The starting design was an antibody Fv set against a largely helical face of a DUF2799 domain-containing protein from Vibrio.

Target: MKWKVLLFSFALVGCSSQITPMLSDDVDAWQSYGEQRASDGYIVQSEKKLLAYAISGEVTSEQYQAYLNGYQLGKEEYCQQDARMLGRLGKPYRGICNDIDPFFQSDYDNAYRLW

Starting Fv: VH: EVQLQESGPSLVKPSQTLSLTCSVTGDSVSSLSWSWIRKFPGNKLEYMGYINSYGLTTYHPSLKSRISITRDTSKNQHYLQLSSVTTEDTATYYCANLLGYYWGEGTLVTVSA VL: DIVLTQSPATLSVTPGDSVSLSCRASQSVRQKLHWYQQKSHESPRLLIKYASQLVSGIPSRFSGSGSGTDFTLSINSVETEDFGMYFCQQIYGTPRTFGGGTKLEIK

Predicted starting complex, target first:
């Protein structure tokens, strides 16, 4: 039953337990992924969470360090935007800028449209 | 409110290691990225480096062989070590957060025989 | 290293005057430029972040403009507490660098 459901569900969208690994062993791929993640405004992922994305099924210390280095670069780019404008436009903010700009959250909250 | 205070010796001999502590109150060191900046005689500012919230460091390339920035999150402190100092390292040393909202008062360090 | 050249080195003005301070980068730093004020015996104070974003709590007489290589800090109607040193800082390149500063002094 599982095999038949998984085979037919491939066309119907995977279950929550199915994640397609997409990160190669290439350290640069991990850095680029981390950078994109933060540039899109998403919170940092744990090493454990990243296991599901690794093609090899393992996350090395070098790969995770590259991910964190990339995430920092993307976060520095994301956090340069005007937090008041982000809030005024009602766009989501997930709290990732506190270590770079401790007033980003308050500037966002003060400008956030509640309507 | 976050407050920063530098501490350490005001006089260091050439060839020794300069060691400074930045003590932070009002916020955890682990939640912010922390930097060291120095101001030379003549008002020239130099950004020495920083340690981010993950413990990763970025250093001025000309200092990389002799600088170390570290932290102790349980004490809300971060540290500067600068080895092999010369009289050209005489400056006022500041700790600050990465974006520069919070600065310590600065501490003058004189390198003299 | 990205060099920031500030001009003029010294600007002597009377309170009430409006002034512009220049910062020129040796290569594009996009909008990754900050402005600081430092008065005698004080620590630097962040005024403008990312070229044009006024920091909360800074008087609205301060404003920043520019991108790429040419940046301006403007003070509309200088007040007596505004006298001191002004520094630009770029954070685009490694190392991060500061300009040489402009001294704003009373005429």
């Amino acid at each position: 039953m599982k095999w038949k459901v998984l085979l037919f569900s491939f066309a119907l969208v995977g279950c929550s337990s199915q994640i397609t690994p997409m990160l190669s062993d290439d350290v640069d791929a991990w850095q680029s992924y981390g950078e994109q993640r933060a540039s899109d405004g998403y919170i940092v992922q744990s090493e454990k969470k990243l296991l599901a994305y690794a093609i090899s099924g393992e996350v090395t210390s070098e790969q995770y360090q590259a991910y964190l280095n990339g995430y920092q670069l993307g976060k520095e780019e994301y956090c340069q935007q005007d937090a008041r404008m982000l809030g005024r436009l009602g766009k989501p903010y997930r709290g990732i800028c506190n270590d770079i700009d401790p007033f980003f959250q308050s500037d966002y909250d003060n400008a956030y449209r509640l309507w | 409110e976050v407050q920063l205070q530098e501490s350490g010796p005001s006089l260091v001999k050439p060839s020794q290691t300069l060691s400074l502590t930045c003590s932070v109150t009002g916020d955890s060191v682990s939640s912010l990225s922390w930097s060291w900046i120095r101001k030379f005689p003549g008002n020239k500012l130099e950004y020495m480096g920083y340690i981010n919230s993950y413990g990763l460091t970025t250093y001025h390339p000309s200092l990389k062989s002799r600088i170390s920035i570290t932290r102790d999150t349980s004490k809300n402190q971060h540290y500067l070590q600068l080895s092999s100092v010369t009289t050209e390292d005489t400056a006022t040393y500041y700790c600050a957060n990465l974006l520069g909202y919070y600065w310590g008062e600065g501490t003058l360090v004189t390198v003299s025989a | 290293d990205i060099v920031l050249t500030q001009s003029p080195a010294t600007l002597s003005v009377t309170p009430g005057d409006s002034v512009s301070l220049s910062c020129r980068a040796s290569q594009s730093v996009r909008q990754k430029l900050h402005w600081y004020q430092q008065k005698s015996h004080e620590s630097p104070r962040l005024l403008i972040k990312y070229a044009s974003q006024l920091v909360s709590g800074i008087p609205s007489r301060f404003s920043g403009s520019g991108s790429g290589t040419d940046f301006t800090l403007s003070i509309n109607s200088v007040e007596t507490e505004d006298f001191g040193m002004y520094f630009c800082q770029q954070i685009y390149g490694t190392p991060r660098t500061f300009g040489g500063g402009t001294k704003l002094e009373i005429k």

Numbering is sequential along each chain; HC and LC mark the antibody's heavy and light chains, and unmarked residues are the target's. HC Tyr54 lay on a hydrophobic patch of Val44, Leu68 and Tyr71. CDR-H1 and CDR-H3 followed the stretch from Asp99 to Phe103, while LC Arg30, Lys32 and Lys49 formed salt bridges with acidic side chains. Nothing was measured: all structures and effects on binding came from computation.

## Variant 1

HC Y54F + LC Q53K changed the tyrosine on the hydrophobic patch and a glutamine that hydrogen-bonded to the Gln80 backbone and touched Asp82. Predicted binding was severely impaired. No reliable placement emerged, so the contacts could not say which mutation was responsible.

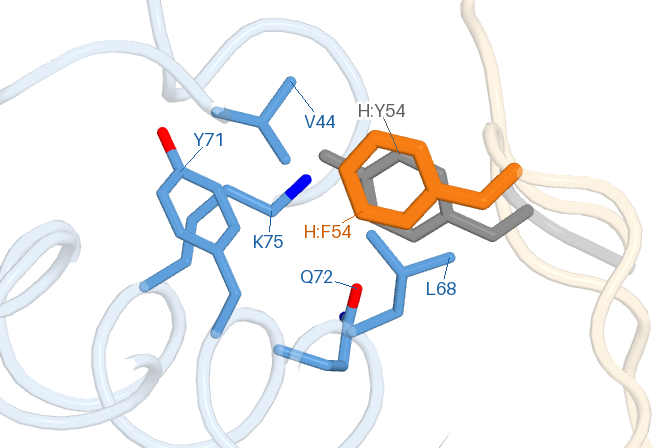
HC Y54F beside Val44, Leu68 and Tyr71, with the old side chain gray, the new one orange and target residues blue. Dashes in these pictures mark polar contacts in a single prediction; the text goes by what most predictions agree on, which may be fewer bonds.

## Variant 2

HC S31D + HC L32R replaced a serine that grazed Asn98 and Asp99 and a leucine resting against Asp99. The target was predicted to be held more tightly, and this became the baseline.

HC Arg32 hydrogen-bonded to the Asn98 backbone and lay along Asp99 and Pro102, while HC Asp31 stayed peripheral and LC Lys49 lost its bridge to Asp107. A long, basic side chain plausibly suited this acidic stretch, though it was never tested alone.

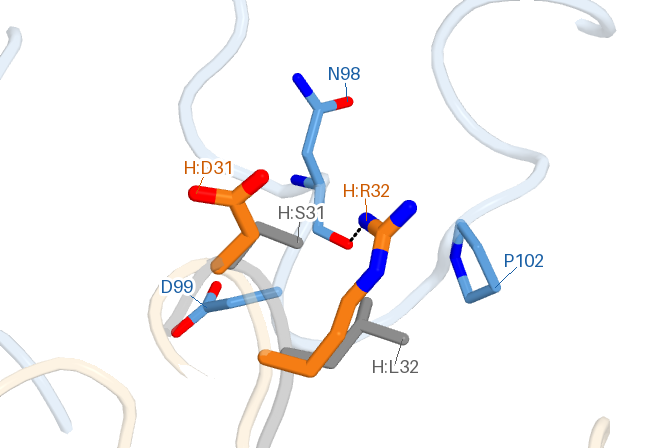
HC S31D + HC L32R with Asn98, Asp99 and Pro102.

## Variant 3

HC S33Q + HC Y54F + LC L54W altered a serine paired backbone to backbone with Asp99, the patch tyrosine (now also hydrogen-bonded to Lys75), and a leucine just reaching Arg84. Modelled binding was far looser.

The Fv sat differently, with HC Gln33 bonded to Glu77, HC Phe54 brushing Asp40 and LC Trp54 making no lasting contact. Leaving Asp99 and the patch probably cost more than these contacts repaid.

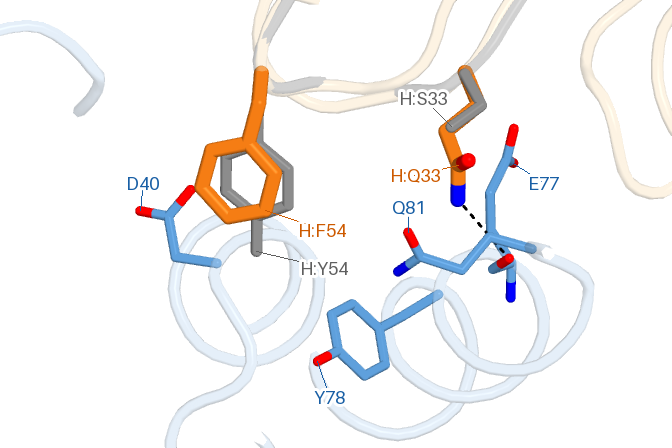
HC S33Q + HC Y54F near Asp40 and Glu77, with the old binder superposed on the new pose.

## Variant 4

HC S33Q + HC Y54F revisited the residues facing Asp99 and the patch, leaving the LC untouched. This variant showed much poorer predicted binding. The Fv shifted again, putting HC Gln33 at Glu77 and Gln81 and HC Phe54 against Asp40, so the displacement did not require the LC tryptophan.

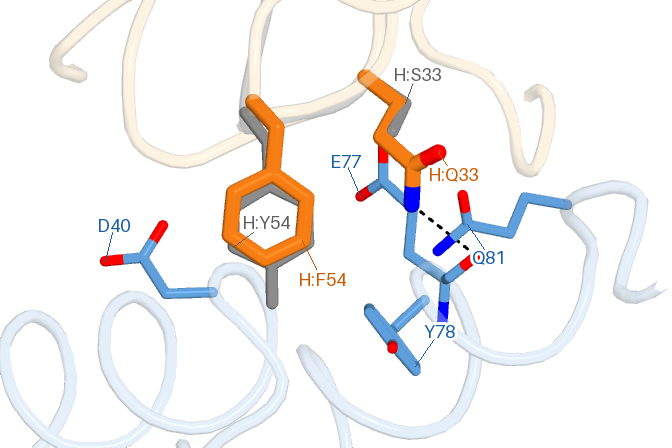
HC S33Q + HC Y54F near Asp40, Glu77 and Gln81, with the old binder superposed on the new pose.

## Variant 5

HC Y54H + LC R30K changed the patch tyrosine and an arginine salt-bridged to Glu77. The pair was expected to bind far less tightly than the baseline, and its position was uncertain. Histidine, smaller and more polar, may have covered the patch poorly, but the lysine could also have contributed.

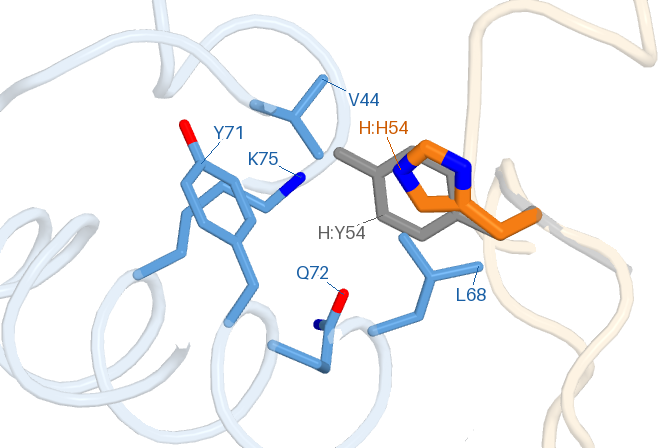
HC Y54H by Val44, Leu68 and Tyr71, overlaid on the baseline pose.

## Variant 6

HC L56S + LC K49L + LC S56T replaced a leucine touching Leu68, a framework lysine bridged to Asp101 and a serine hydrogen-bonded to Asp107. Computed binding was badly impaired, with no dependable pose. One suspect was LC Leu49, which could offer Asp101 no countercharge.

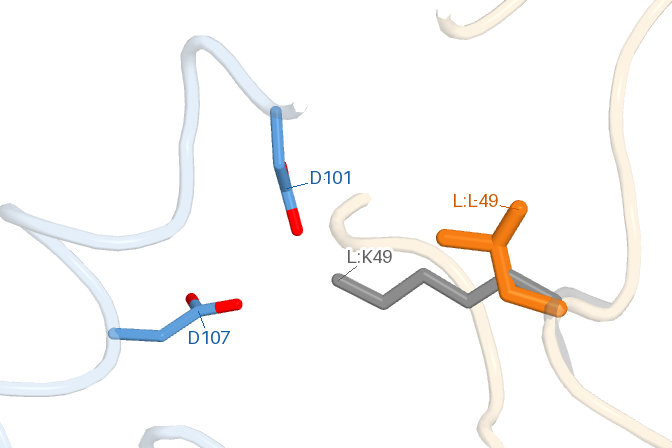
LC K49L by Asp101 and Asp107, overlaid on the baseline pose.

## Variant 7

HC Y54A + HC L56K removed the ring from the patch and put a charge in place of the leucine beside Leu68. The predicted hold was much weaker. The Fv moved and neither new residue kept a contact, probably because neither offered much to a hydrophobic surface.

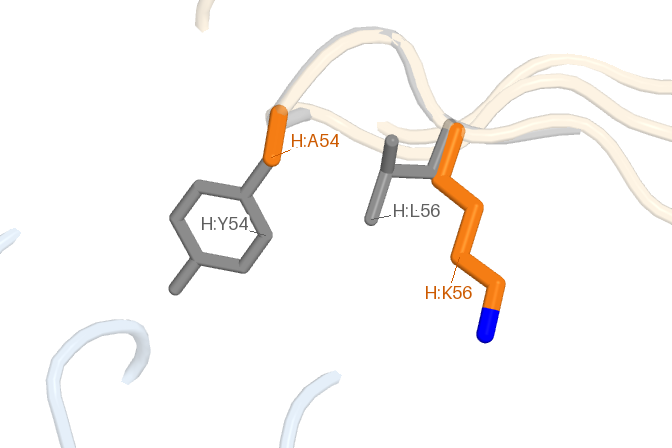
HC Y54A + HC L56K, with the old binder superposed on the new pose and no target residue close enough to draw.

## Variant 8

HC Y54F + HC L56G + LC L54W changed the patch tyrosine, its neighbor against Leu68 and the leucine at the edge of Arg84. This combination was predicted to bind more tightly and became the baseline.

HC Phe54 covered Val44, Leu68 and Tyr71 without the Lys75 hydrogen bond, and HC Gly56 made no steady contact. LC Trp54 settled against Arg84, whose flat guanidinium group is a natural partner for an indole. Phe103 exchanged HC Tyr102 for LC Ser56. Phenylalanine could evidently serve here; glycine may have eased the loop's fit, but no mutation was isolated.

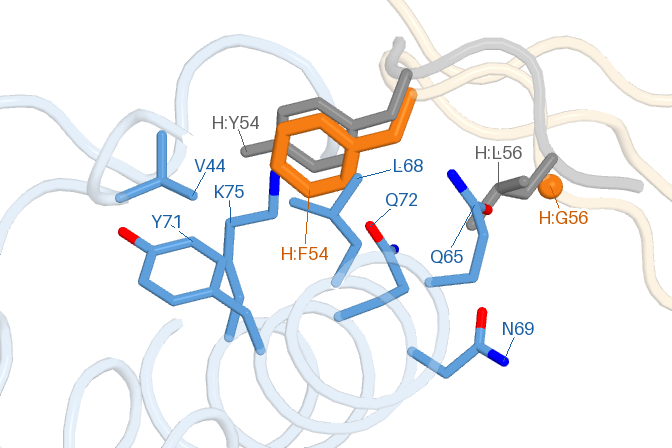
HC Y54F + HC L56G with Val44, Leu68, Tyr71 and Lys75.

## Variant 9

HC Y101N + LC K49I + LC Y50W altered the tyrosine over Pro102 and Phe103, the lysine paired with Asp101 and the tyrosine against Gln80. Predicted binding was much poorer, and no trustworthy pose was found. Losing both an aromatic contact and a salt bridge around Asp101 was a plausible cause.

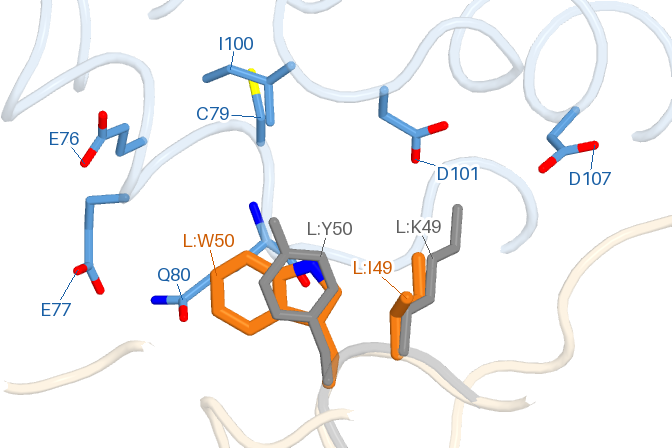
LC K49I + LC Y50W by Gln80, Asp101 and Asp107, overlaid on the baseline pose.

## Variant 10

HC S33Q + HC G56L + HC L99I changed the serine bonded to Asp99, the non-contacting glycine and a leucine against Asp101. The variant was expected to bind far less tightly. In a different pose, HC Gln33 bonded to Glu77, HC Leu56 met Leu89, and HC Ile99 lay against Glu76 and Gln80, apparently a poor exchange for Asp99 and Asp101.

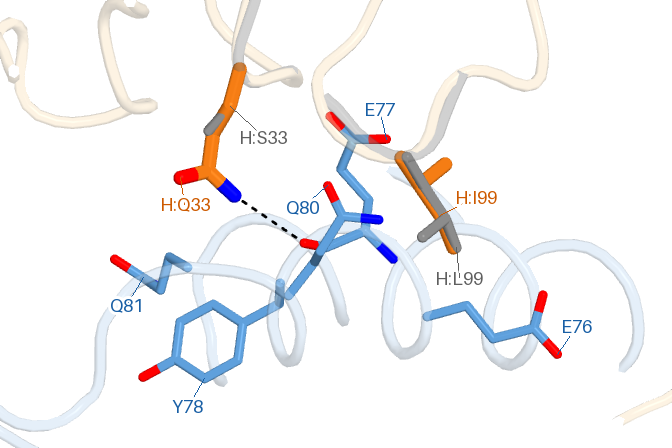
HC S33Q + HC L99I near Glu76, Glu77 and Gln80, with the old binder superposed on the new pose.

## Variant 11

HC S33Q + HC L99I changed the same partners of Asp99 and Asp101 while keeping HC Gly56. Modelled binding was again severely impaired. HC Gln33 went to Glu77 and Gln81, and HC Ile99 to Glu76 and Gln80, so the shift occurred without the restored leucine too.

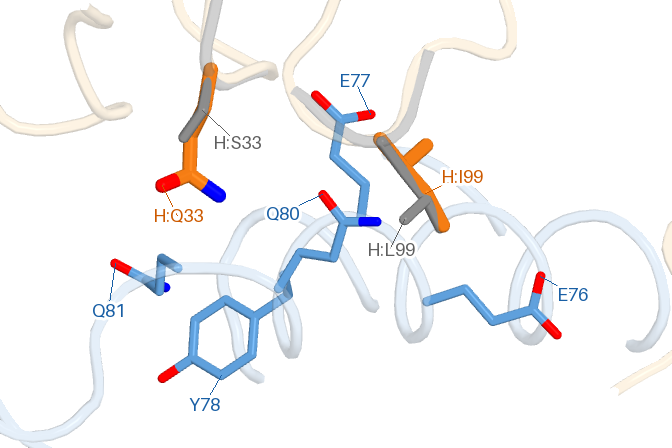
HC S33Q + HC L99I near Glu77, Gln80 and Gln81, with the old binder superposed on the new pose.

## Variant 12

HC L99I + LC T94S changed the leucine against Asp101 and a threonine with no stable contact. The target was predicted to be held about equally tightly, and the baseline stayed. HC Ile99 touched Ile100 and Asp101, while LC Ser94 remained uninvolved. Isoleucine therefore seemed insufficient by itself to explain the preceding shifts.

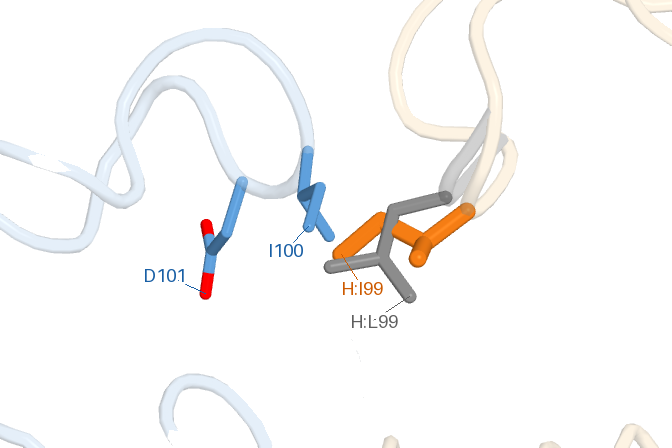
HC L99I with Ile100 and Asp101.

## Variant 13

HC F54M + HC L98Y replaced the ring on the patch and a leucine against Ile100. Predicted binding was looser. HC Tyr98 kept Ile100 and added a hydrogen bond to Glu76, but HC Met54 reached only Leu68. Losing Val44 and Tyr71 probably outweighed the new bond.

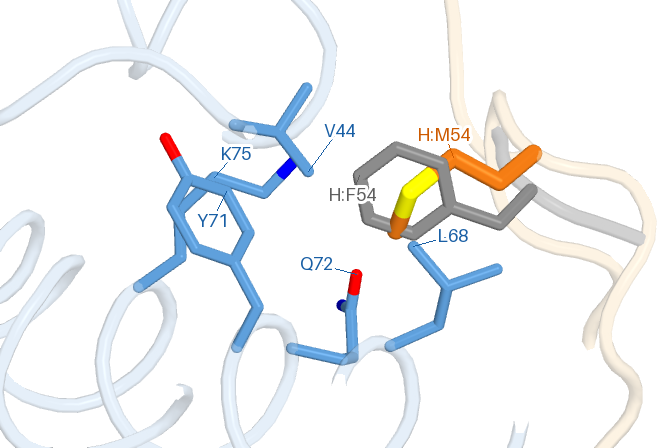
HC F54M with Val44, Leu68 and Tyr71.

## Variant 14

HC S33Q + LC I91T changed the serine bonded to Asp99 and an isoleucine without steady target contact. This variant showed better predicted binding and became the baseline.

HC Gln33 kept the backbone and side-chain hydrogen bonds with Asp99 and also reached Gln72. HC Tyr101 gained contact with Asp101, while HC Arg32 lost its contact with Asp99. Every earlier design with this glutamine had shifted. LC Thr91 made no lasting contact but may have helped accommodate it indirectly; the contacts did not explain the difference.

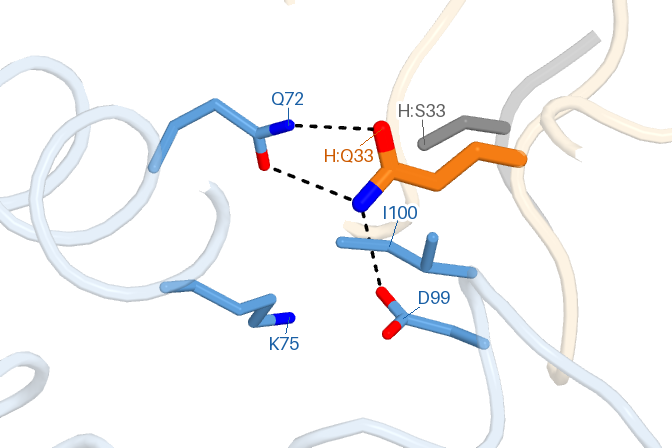
HC S33Q with Gln72 and Asp99.

## Variant 15

HC N97D + HC L99F + LC K32A altered an asparagine skimming Ile100 and Pro102, the leucine against Ile100 and Asp101 (now backbone-bonded to Ile100), and a lysine bridged to Glu77. Binding was expected to be far weaker, and the placement was unreliable. Adding negative charge and removing positive charge probably suited this acidic surface badly, though the bulkier ring might also have interfered.

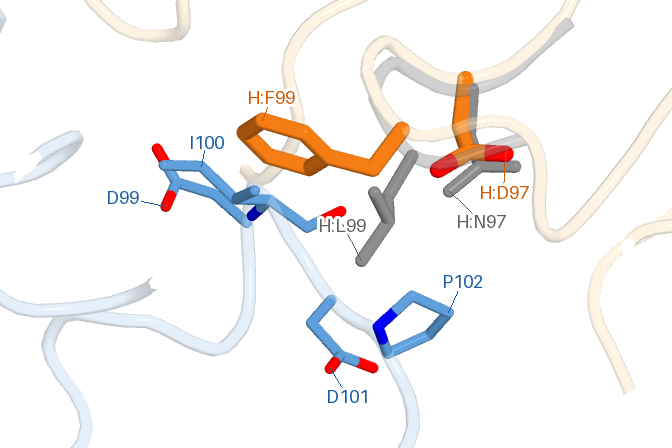
HC N97D + HC L99F along Asp99 to Pro102, overlaid on the baseline pose.

## Variant 16

HC L99I + LC Q31N changed that same leucine and a glutamine with no persistent contact. Predicted binding was essentially preserved, and the baseline stood. HC Ile99 touched Ile100 and Asp101 without the backbone bond, LC Asn31 grazed Gln80, and HC Arg32 regained Asp99. These small changes seemed to balance.

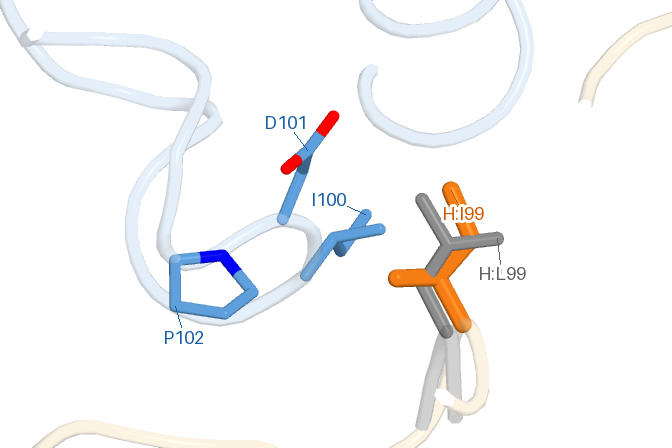
HC L99I with Ile100, Asp101 and Pro102.

## Variant 17

HC F54L + LC Q53K replaced the patch phenylalanine and the glutamine contacting Gln80 and Asp82. The computed hold was much weaker.

HC Leu54 lost the patch, and LC Lys53 only brushed Gln80. HC Tyr50 also lost its hydrogen bond to Glu76, and HC Asn52 its contact with Gln72. Leucine probably lacked the ring's reach, although the lysine, shared with variant 1, was equally suspect.

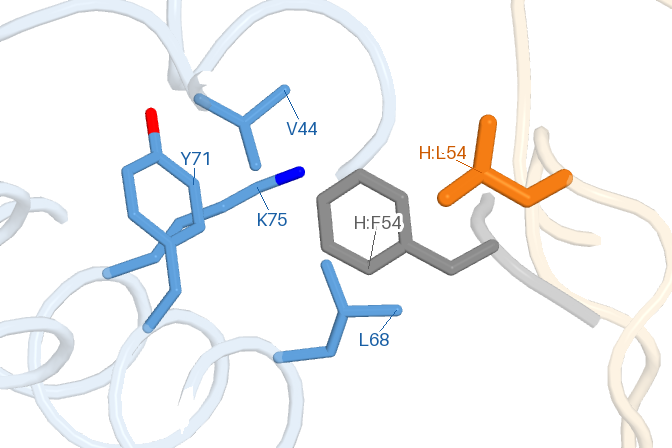
HC F54L with Val44, Leu68 and Tyr71.

## What the target wanted

Variant 14 was the best design, with a confidently modelled interface and far better predicted binding than the start. It carried HC S31D + HC L32R + HC S33Q + HC Y54F + HC L56G + LC L54W + LC I91T.

Final Fv: VH: EVQLQESGPSLVKPSQTLSLTCSVTGDSVSDRQWSWIRKFPGNKLEYMGYINSFGGTTYHPSLKSRISITRDTSKNQHYLQLSSVTTEDTATYYCANLLGYYWGEGTLVTVSA VL: DIVLTQSPATLSVTPGDSVSLSCRASQSVRQKLHWYQQKSHESPRLLIKYASQWVSGIPSRFSGSGSGTDFTLSINSVETEDFGMYFCQQTYGTPRTFGGGTKLEIK

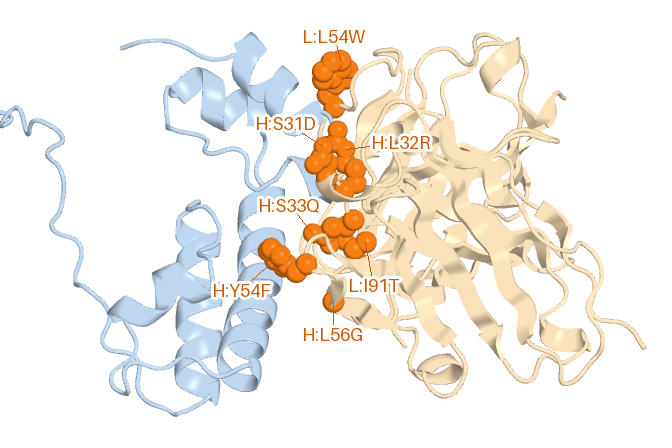
The final complex, with the target pale blue, the binder pale orange and side chains differing from the start as orange spheres.

The predictions favored phenylalanine or tyrosine at HC 54, spanning Val44, Leu68 and Tyr71. Along Asn98 to Phe103, they favored hydrogen bonding from HC Arg32, Gln33 and Ser53, leucine at HC 98, leucine or isoleucine at HC 99, and the ring of HC Tyr101. The acidic side chains were met by positive charges: LC Lys32 at Glu77, LC Lys49 at Asp101 and LC Arg96 at Glu76. LC Gln53 bonded to the Gln80 backbone, and LC Trp54 covered Arg84.

They disfavored designs with histidine or a nonaromatic residue at HC 54, lysine at LC 53, or no positive charge at LC 32 or LC 49, although each change was tested only alongside others. Context mattered too: HC Phe54 was favored only with HC Gly56 and LC Trp54 present, and HC Gln33 only with LC Thr91, so those groups would be best kept together.